Biochemist: A leucine in a target loop, just ahead of two consecutive prolines, stands out at this site. The target is a barstar (barnase inhibitor) domain-containing protein from Pseudomonadota.

Its sequence is: MLLQTVRPNIVQAIRAFRVDDLLSAAQDLGHHFLYANLSSAQTKQEVLEGIAQAFLFPPHFGKNLDALHDCMTDLVNKSGSQSGFVVVLEQLPDSPRFDREAREQLLDVFRDAADFWGERKIPFRCFYSFQ

The starting minibinder, 80 residues long, is: SRKERIKAMIAYQRKGVKKYVAKMSPEAGKRLMKKFNEIVERYNNGELTYDELPIELFSLLQEMIREIFKYKREQEAKNQ

In silico complex, binder last:
Amino acid sequence: MLLQTVRPNIVQAIRAFRVDDLLSAAQDLGHHFLYANLSSAQTKQEVLEGIAQAFLFPPHFGKNLDALHDCMTDLVNKSGSQSGFVVVLEQLPDSPRFDREAREQLLDVFRDAADFWGERKIPFRCFYSFQ
Amino acid sequence: SRKERIKAMIAYQRKGVKKYVAKMSPEAGKRLMKKFNEIVERYNNGELTYDELPIELFSLLQEMIREIFKYKREQEAKNQ
């Protein structure tokens, strides 16, 4: 199975997988699939709002990185019986309004979430791509 | 005010649900929009707390994602 060849708690660029293949693998493992297409986003705020809306988070969770972090680490309370998570952030912007520093700050939120769930033995794999 | 903030939050989340249901079969979209409305009604009636609302919406999100990709696969099978 495709996900079993990927470390269970990691954030990485999409390289060998199609998004549809990641969804199928998540379904086969009973993992929750969280998907955001960010092709319309150009700024940090638009990226955060896009993620919050795609994941159906309350809007205050889209206001800043700390709020997003809190929501990503609170997923177990929402699921009750989770076997794992697959997160896909498609078409992250790479622009003056969302530069490398902003991108790495965002990805660090998901890396921290992966570590948090890893300590609890729950797989958390995040995949991303650029515009 | 708190009441206005909560109304705005629910309207925001409804907008997100509308985007999702537009991407699945009409039958699944109607069913899942009804589930969203039921979740909101339970909150308004005091059957759900503010802290429980995200839990119900997360479960709904998983159902919507399954229906969206099911519909996408069906459309792709028609096109081969």
């Amino acid at each position: 199975m495709l996900l079993q060849t990927v470390r269970p708690n990691i954030v990485q660029a999409i390289r060998a997988f199609r998004v549809d293949d990641l969804l199928s693998a998540a379904q086969d493992l009973g993992h929750h699939f969280l998907y955001a297409n960010l092709s319309s986003a150009q700024t940090k705020q638009e990226v955060l709002e896009g993620i919050a809306q795609a994941f159906l988070f309350p809007p205050h969770f889209g206001k800043n990185l700390d709020a997003l972090h809190d929501c990503m680490t609170d997923l177990v309370n929402k699921s009750g019986s989770q076997s794992g998570f697959v997160v896909v952030l498609e078409q992250l912007p790479d622009s003056p309004r969302f530069d490398r520093e902003a991108r790495e700050q965002l990805l660090d939120v998901f890396r921290d979430a992966a570590d948090f769930w890893g300590e609890r033995k729950i797989p958390f794999r995040c995949f991303y791509s650029f515009q | 005010s708190r009441k206005e903030r909560i109304k705005a939050m629910i309207a925001y989340q409804r907008k997100g649900v509308k985007k999702y249901v537009a991407k699945m079969s009409p039958e699944a979209g109607k069913r899942l929009m009804k589930k969203f409305n039921e979740i909101v009604e339970r909150y308004n009636n005091g059957e759900l707390t503010y802290d429980e609302l995200p839990i119900e919406l997360f479960s709904l999100l998983q159902e919507m994602i399954r229906e969206i990709f099911k519909y996408k696969r069906e459309q792709e099978a028609k096109n081969q």

How do they meet?

Structural biologist: That leucine is the target's L56, and it touches binder helices 1 and 3. Helix 1 also lies against the target's Q53, A54, P58 and P59, while helix 3 crosses the target strand around F33 and reaches the target helix carrying D20 and L23. Every structure and effect on binding here comes from computation, not experiment.

Biochemist: Take the start as the reference, to be replaced whenever a design does better. What does K15Q/Q62N do to the binder?

Structural biologist: K15 only grazes the target's Q53, while Q62 rests on target H32 and hydrogen-bonds to the backbone of target F33. The pair is predicted to be neutral and is not kept. Q15 makes no lasting contact, and N62 loses the packing but retains the bond, which a shorter amide can apparently supply.

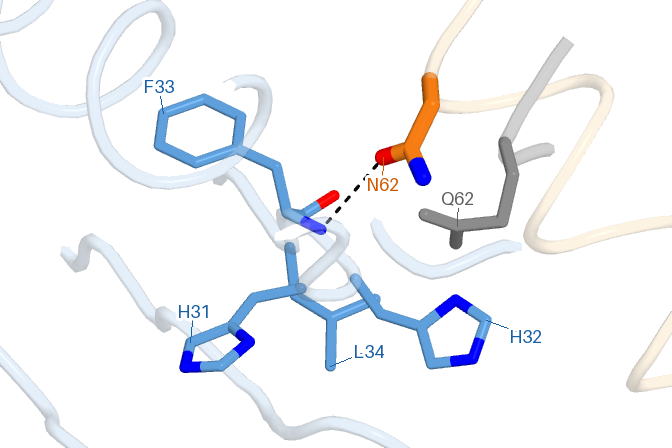
Q62N beside target H32 and F33, with the old side chain gray, the new one orange and target residues blue. Here and below, any dashes link polar atoms that lie close in one sampled model; only those that persist from model to model count as bonds in the text.

Biochemist: And Y12W, in helix 1?

Structural biologist: Y12 lies against the target's Q53 and P59 and hydrogen-bonds to the target backbone at E49 and Q53. Predicted binding is about the same, so tyrosine stays. Tryptophan keeps the packing and a backbone bond with target Q53, suggesting that either aromatic ring serves.

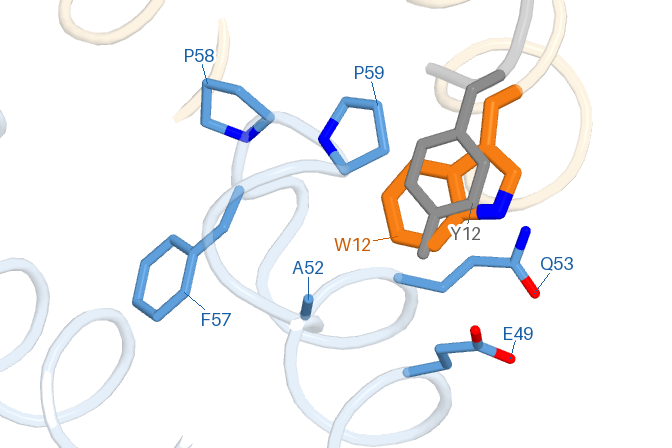
Y12W with target E49, Q53, P58 and P59.

Biochemist: What about I55V, in helix 3?

Structural biologist: I55 sits against the target's N77 and K78. The change is predicted to be neutral, and the reference stands. Valine only brushes that region, so the isoleucine's packing probably contributes little.

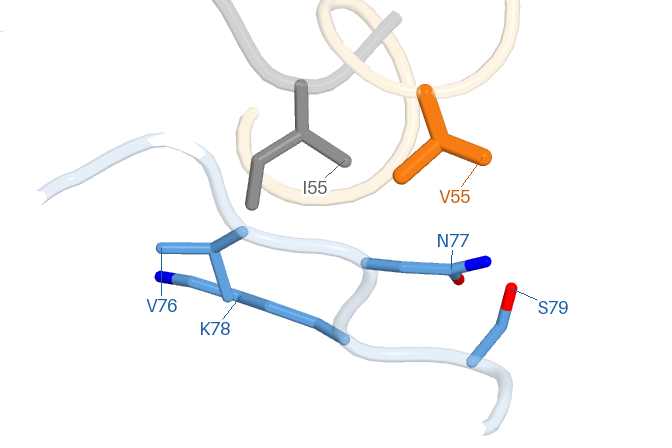
I55V near target N77, K78 and S79.

Biochemist: How does F69M fare?

Structural biologist: F69 touches the target's L23. By the model, this design is about as likely to bind, and phenylalanine remains. Methionine reaches target L23 and Q27, perhaps because its flexible chain can adapt to the helix surface.

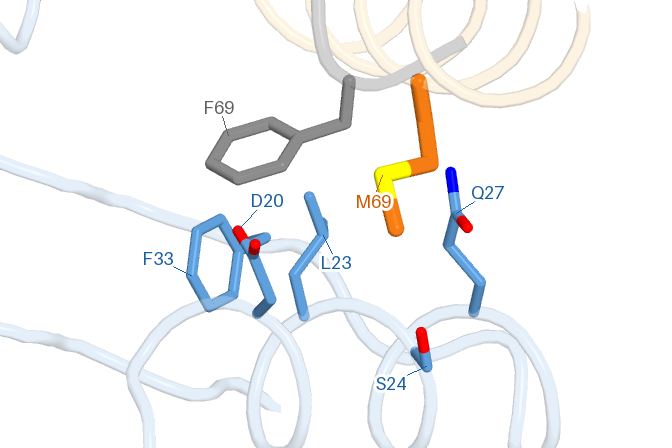
F69M with target D20, L23 and Q27.

Biochemist: What happens with M9Q?

Structural biologist: M9 rests on the target's P58 and P59. Predicted binding is stronger, and this becomes the reference. Glutamine touches the same prolines, while binder Y20 gains a bond to the backbone of target Y35 and leaves target L56. A polar side chain may suit this spot, but its own contacts don't explain the gain.

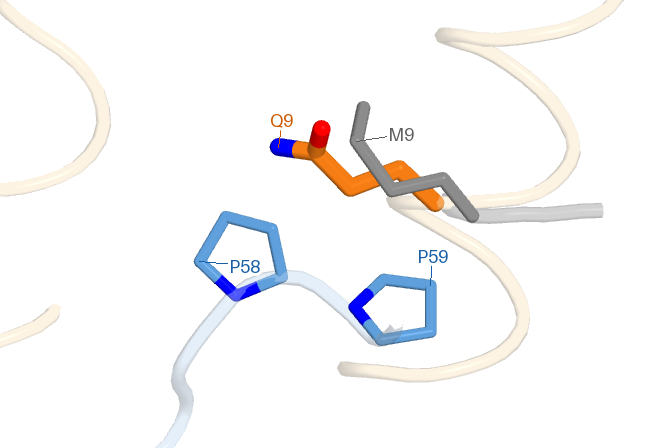
M9Q beside target P58 and P59.

Biochemist: With Q9 in place, what does Y20M/Q62F do?

Structural biologist: Y20 touches target A54 and hydrogen-bonds to the target backbone at Y35 and A54. Q62 touches target F33 and bonds to its backbone. The pair is predicted to impair binding and is dropped. M20 meets target L56, and F62 meets target Q27 and F33. Losing the backbone bonds is a plausible cause, though neither change can be blamed individually.

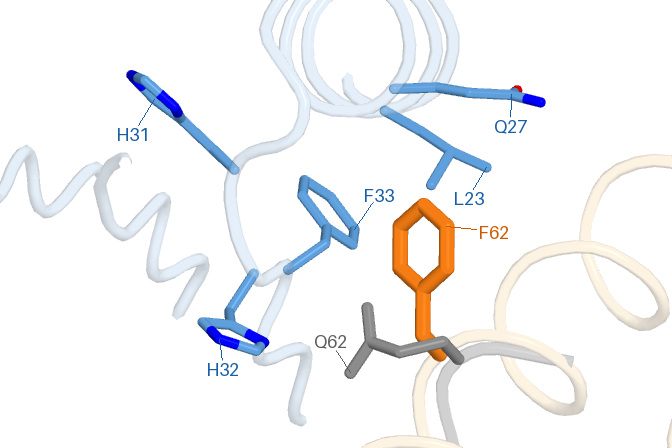
Q62F with target Q27, H32 and F33.

Biochemist: And F69L?

Structural biologist: In this reference, F69 spreads over the target's V19, D20, L23 and Y35. Leucine is predicted to be deleterious. It contacts target L23, S24 and Q27 instead. Since methionine is tolerated in the starting design, the problem may be leucine's shorter, branched shape more than the missing ring.

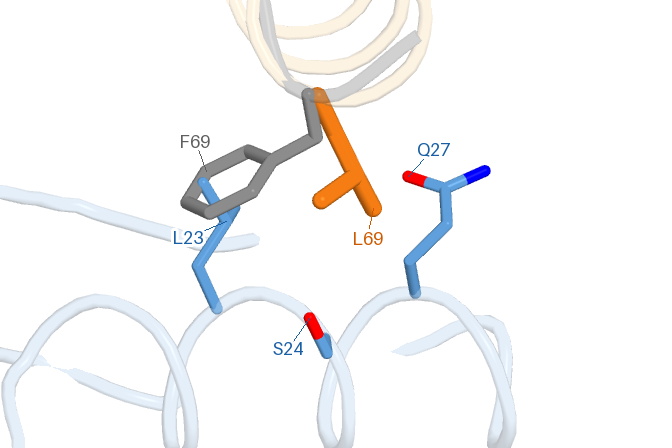
F69L near target L23, S24 and Q27, with the old binder laid onto the new pose.

Biochemist: What comes of V17M/I65M?

Structural biologist: V17 leans on the target's L56, and I65 on its L23 and F33. Predicted binding is weaker, so neither change is kept. M17 has no stable partner, M65 shifts to target F33 and Y35, and binder Y20 loses its bond to target Y35. The branched originals may fit more snugly, but their effects can't be separated.

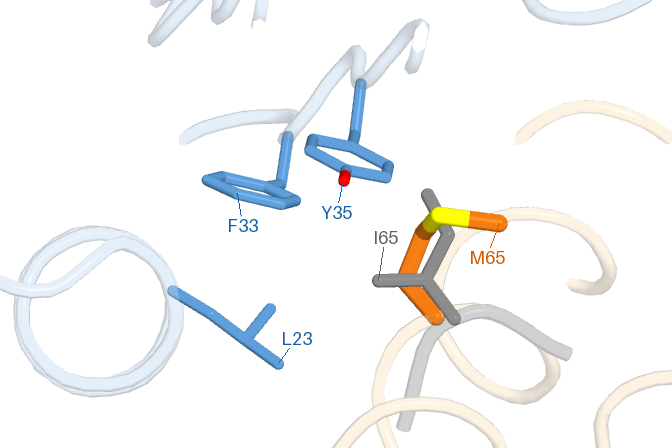
I65M among target L23, F33 and Y35.

Biochemist: What does Y20R do?

Structural biologist: The tyrosine lies on target A54 and bonds to the target backbone there and at Y35. This design is less likely to bind, by the model. Arginine bonds to the target backbone at Q53 and A54, but binder Q9 loses target P58 and binder V17 loses target L56. The long, charged side chain may unsettle how helix 1 sits.

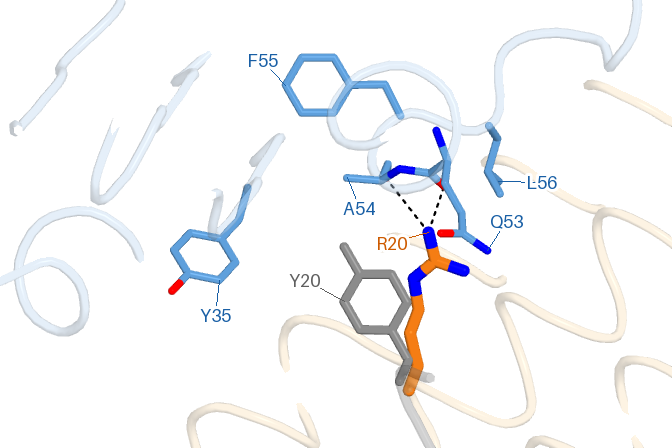
Y20R with target Y35, Q53, A54 and L56.

Biochemist: And Y20H?

Structural biologist: It replaces the same tyrosine, with its links to target Y35 and A54. Predicted binding is much stronger, making this the reference. Histidine keeps the packing and backbone bond at target A54, and binder M64 gains contact with target L56. A smaller polar side chain plausibly preserves that bond while letting its neighbors settle against the loop.

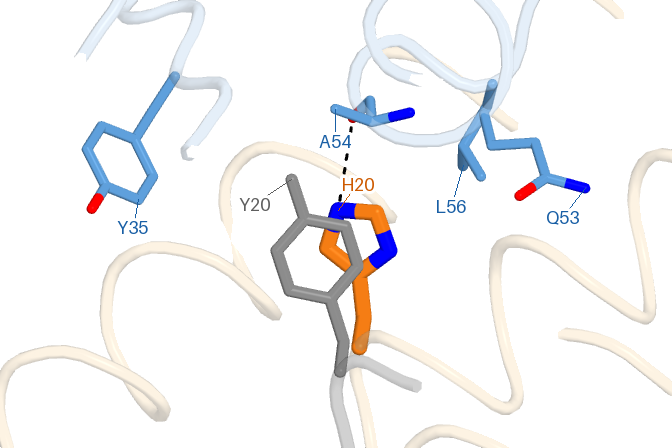
Y20H beside target Y35, A54 and L56.

Biochemist: Carrying Q9 and H20, what about Y12K?

Structural biologist: Y12 now covers the target's Q53, P58 and P59. The change is predicted to be strongly deleterious. Of those partners, lysine keeps only P59. Aromatic faces stack well on proline rings, and a thin, charged chain is probably a poor substitute.

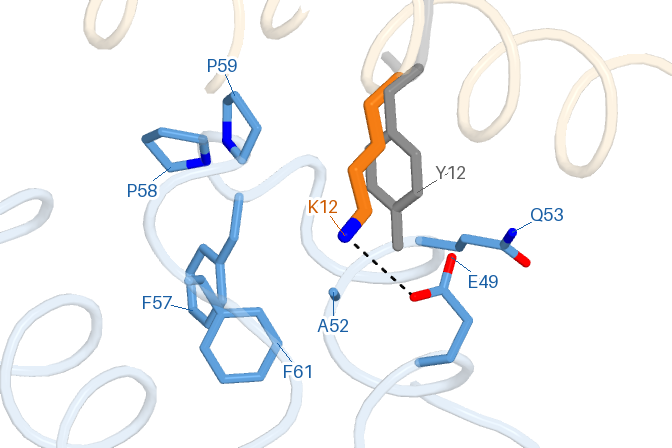
Y12K with target Q53, P58 and P59.

Biochemist: How does K15P come out?

Structural biologist: K15 makes only glancing contact with target Q53. Predicted binding is far weaker. Proline grazes the same residue, so the contacts offer no explanation. It lacks the backbone NH needed for helical hydrogen bonding, however, and probably distorts helix 1.

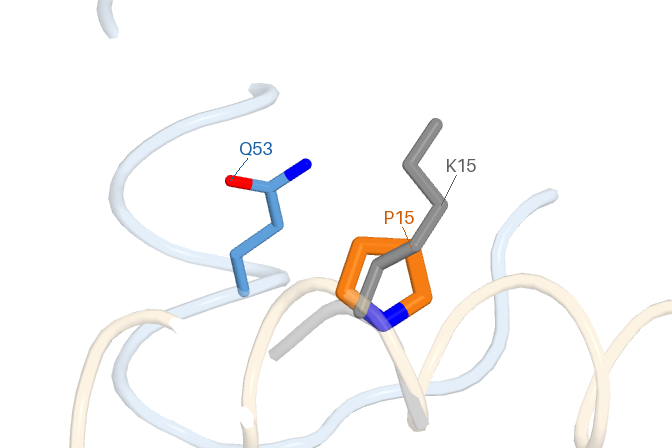
K15P near target Q53.

Biochemist: And L61A?

Structural biologist: L61 nestles against the target's F55 and L56. Alanine is predicted to impair binding, so leucine stays. A61 still touches both, but binder M64 loses target L56, binder I65 loses target L23, and binder Y12 loses target P58. Despite some new contacts elsewhere, a lone methyl group likely underfills this hydrophobic spot.

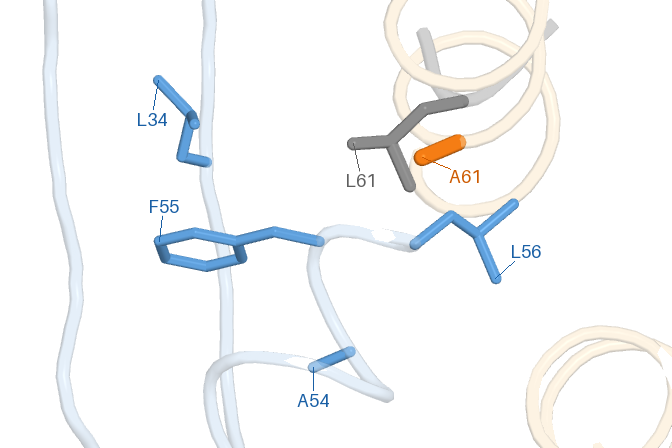
L61A with target L34, F55 and L56.

Biochemist: What does H20N do?

Structural biologist: H20 touches target A54 and bonds to its backbone. The change is predicted to be neutral, and histidine is retained. Asparagine keeps the bond without the packing, which supports the idea that a compact hydrogen-bond donor suits this position.

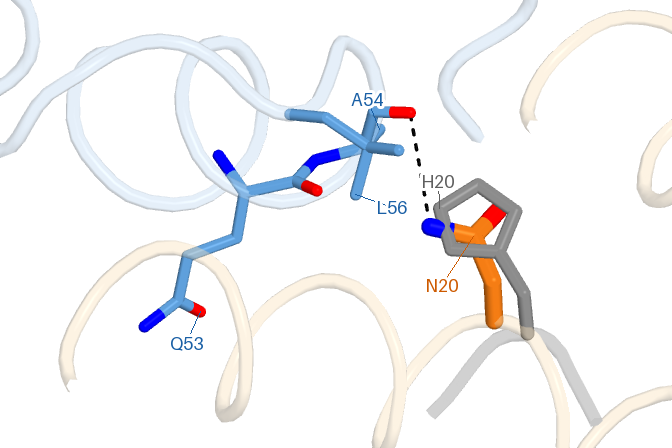
H20N beside target Q53, A54 and L56.

Biochemist: What about Y12R?

Structural biologist: The tyrosine ring spans the target's Q53, P58 and P59. By the model, the design is much less likely to bind. Arginine, like lysine, holds only target P59, so its flat, charged tip apparently cannot stand in for an aromatic ring.

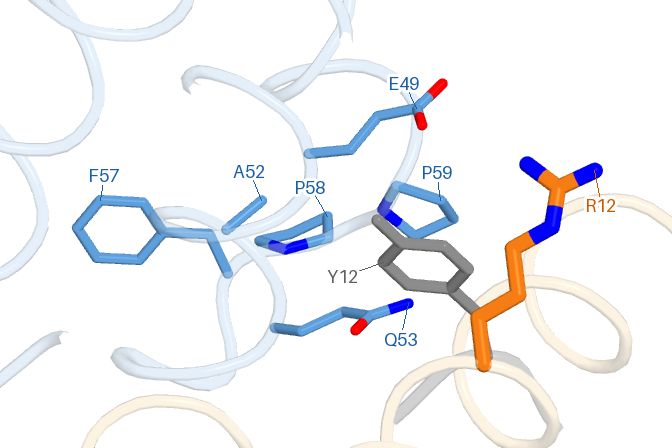
Y12R with target Q53, P58 and P59.

Biochemist: And Y12V?

Structural biologist: Again the starting point is tyrosine against target Q53 and the prolines. Predicted binding is weaker, and Y12 stays. Valine also reaches only target P59, yet costs less than lysine or arginine. That suggests lost coverage is one penalty and positive charge may be another.

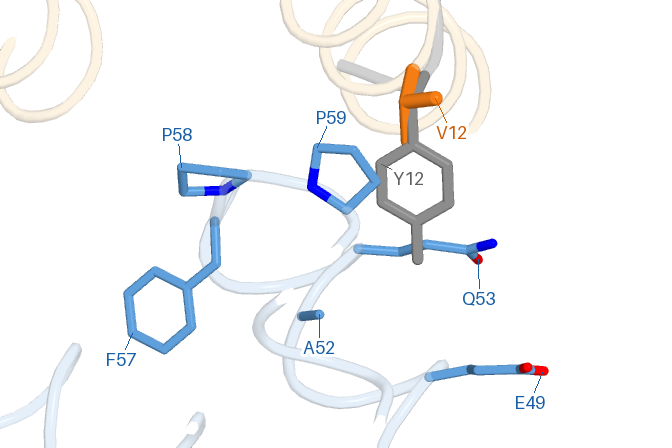
Y12V near target Q53, P58 and P59.

Biochemist: What happens with G16A/F58Q?

Structural biologist: G16 skims the target's Q53 and L56, while binder F58 lies against the target's H32, L34 and S79. The pair is predicted to improve binding and becomes the reference. A16 rests on target Q53. Q58 keeps target S79 and hydrogen-bonds to target H32 and the backbone of target F55. Binder I55 also gains a backbone-to-backbone bond with target K78, and binder Q62 a bond to target H32. Alanine may steady helix 1 while glutamine satisfies polar groups that phenylalanine cannot, but neither can be credited alone.

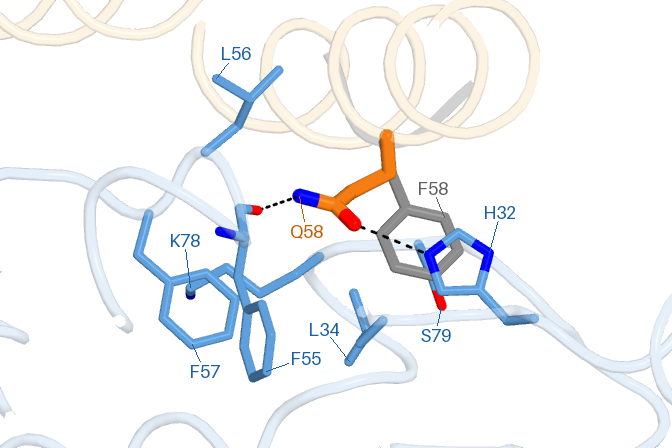
F58Q among target H32, L34, F55 and S79.

Biochemist: From there, what does Q13R do?

Structural biologist: Q13 hydrogen-bonds to the backbone of target L56. Arginine is predicted to be deleterious and is not kept. It retains the bond and touches target P58, which binder Q9 loses. It may be crowding its neighbor, though the contacts don't settle the cause.

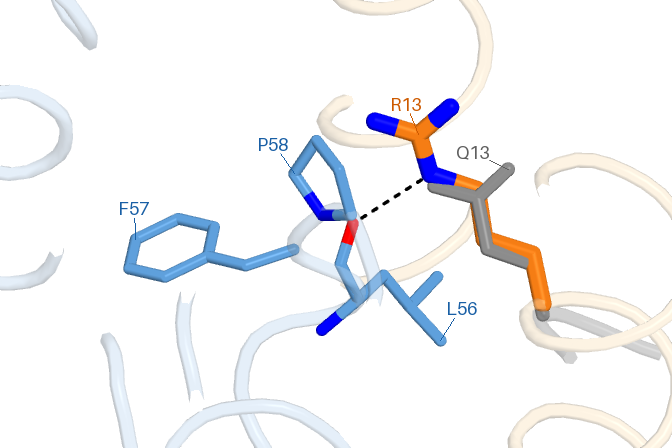
Q13R with target L56, F57 and P58.

Biochemist: And R73K?

Structural biologist: R73 lies against the target's D20 and forms a salt bridge with it. Predicted binding is essentially unchanged, so the reference holds. Lysine scarcely reaches that aspartate, suggesting the salt bridge adds little.

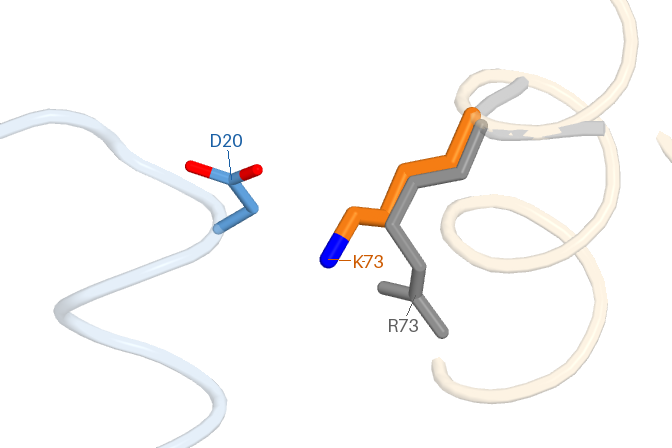
R73K near target D20.

Biochemist: Which design comes out best overall?

Structural biologist: The one carrying M9Q/G16A/Y20H/F58Q. Its predicted binding is far stronger than the start's, and its interface is modelled with confidence.

Its sequence is: SRKERIKAQIAYQRKAVKKHVAKMSPEAGKRLMKKFNEIVERYNNGELTYDELPIELQSLLQEMIREIFKYKREQEAKNQ

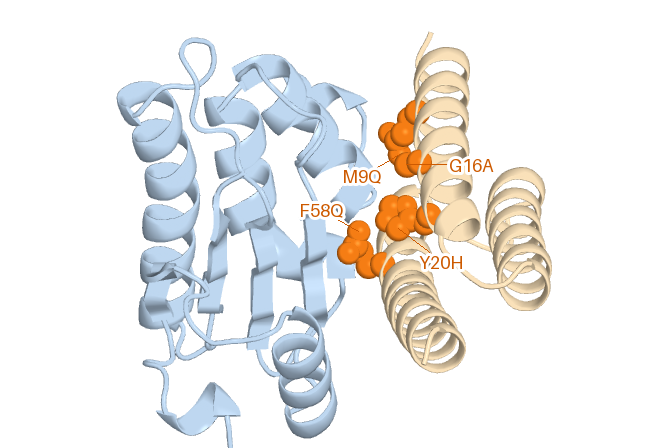
The whole final complex, with the target pale blue, the binder pale orange and the side chains that differ from the start as orange spheres.

Biochemist: So what does this target want from a binder?

Structural biologist: On helix 1, the predictions favor an aromatic ring at position 12, over the target's Q53 and proline pair, and glutamine over methionine at 9. Position 20 does best with a compact donor, histidine or asparagine, bonding to the backbone of target A54.

On helix 3, they favor leucine at 61 against target F55 and L56, an amide at 62 for the backbone of target F33, and phenylalanine or possibly methionine at 69 against target L23. Alanine at 16 with glutamine at 58 is favored as a pair, as is keeping valine at 17 with isoleucine at 65. Binder positions 55 and 73 tolerate conservative changes.

The predictions argue against a positive charge at 12, arginine at 13 or 20, proline within helix 1, and trading both polar side chains at 20 and 62 for hydrophobic ones. They also disfavor shrinking the main packing residues to valine at 12, alanine at 61 or leucine at 69.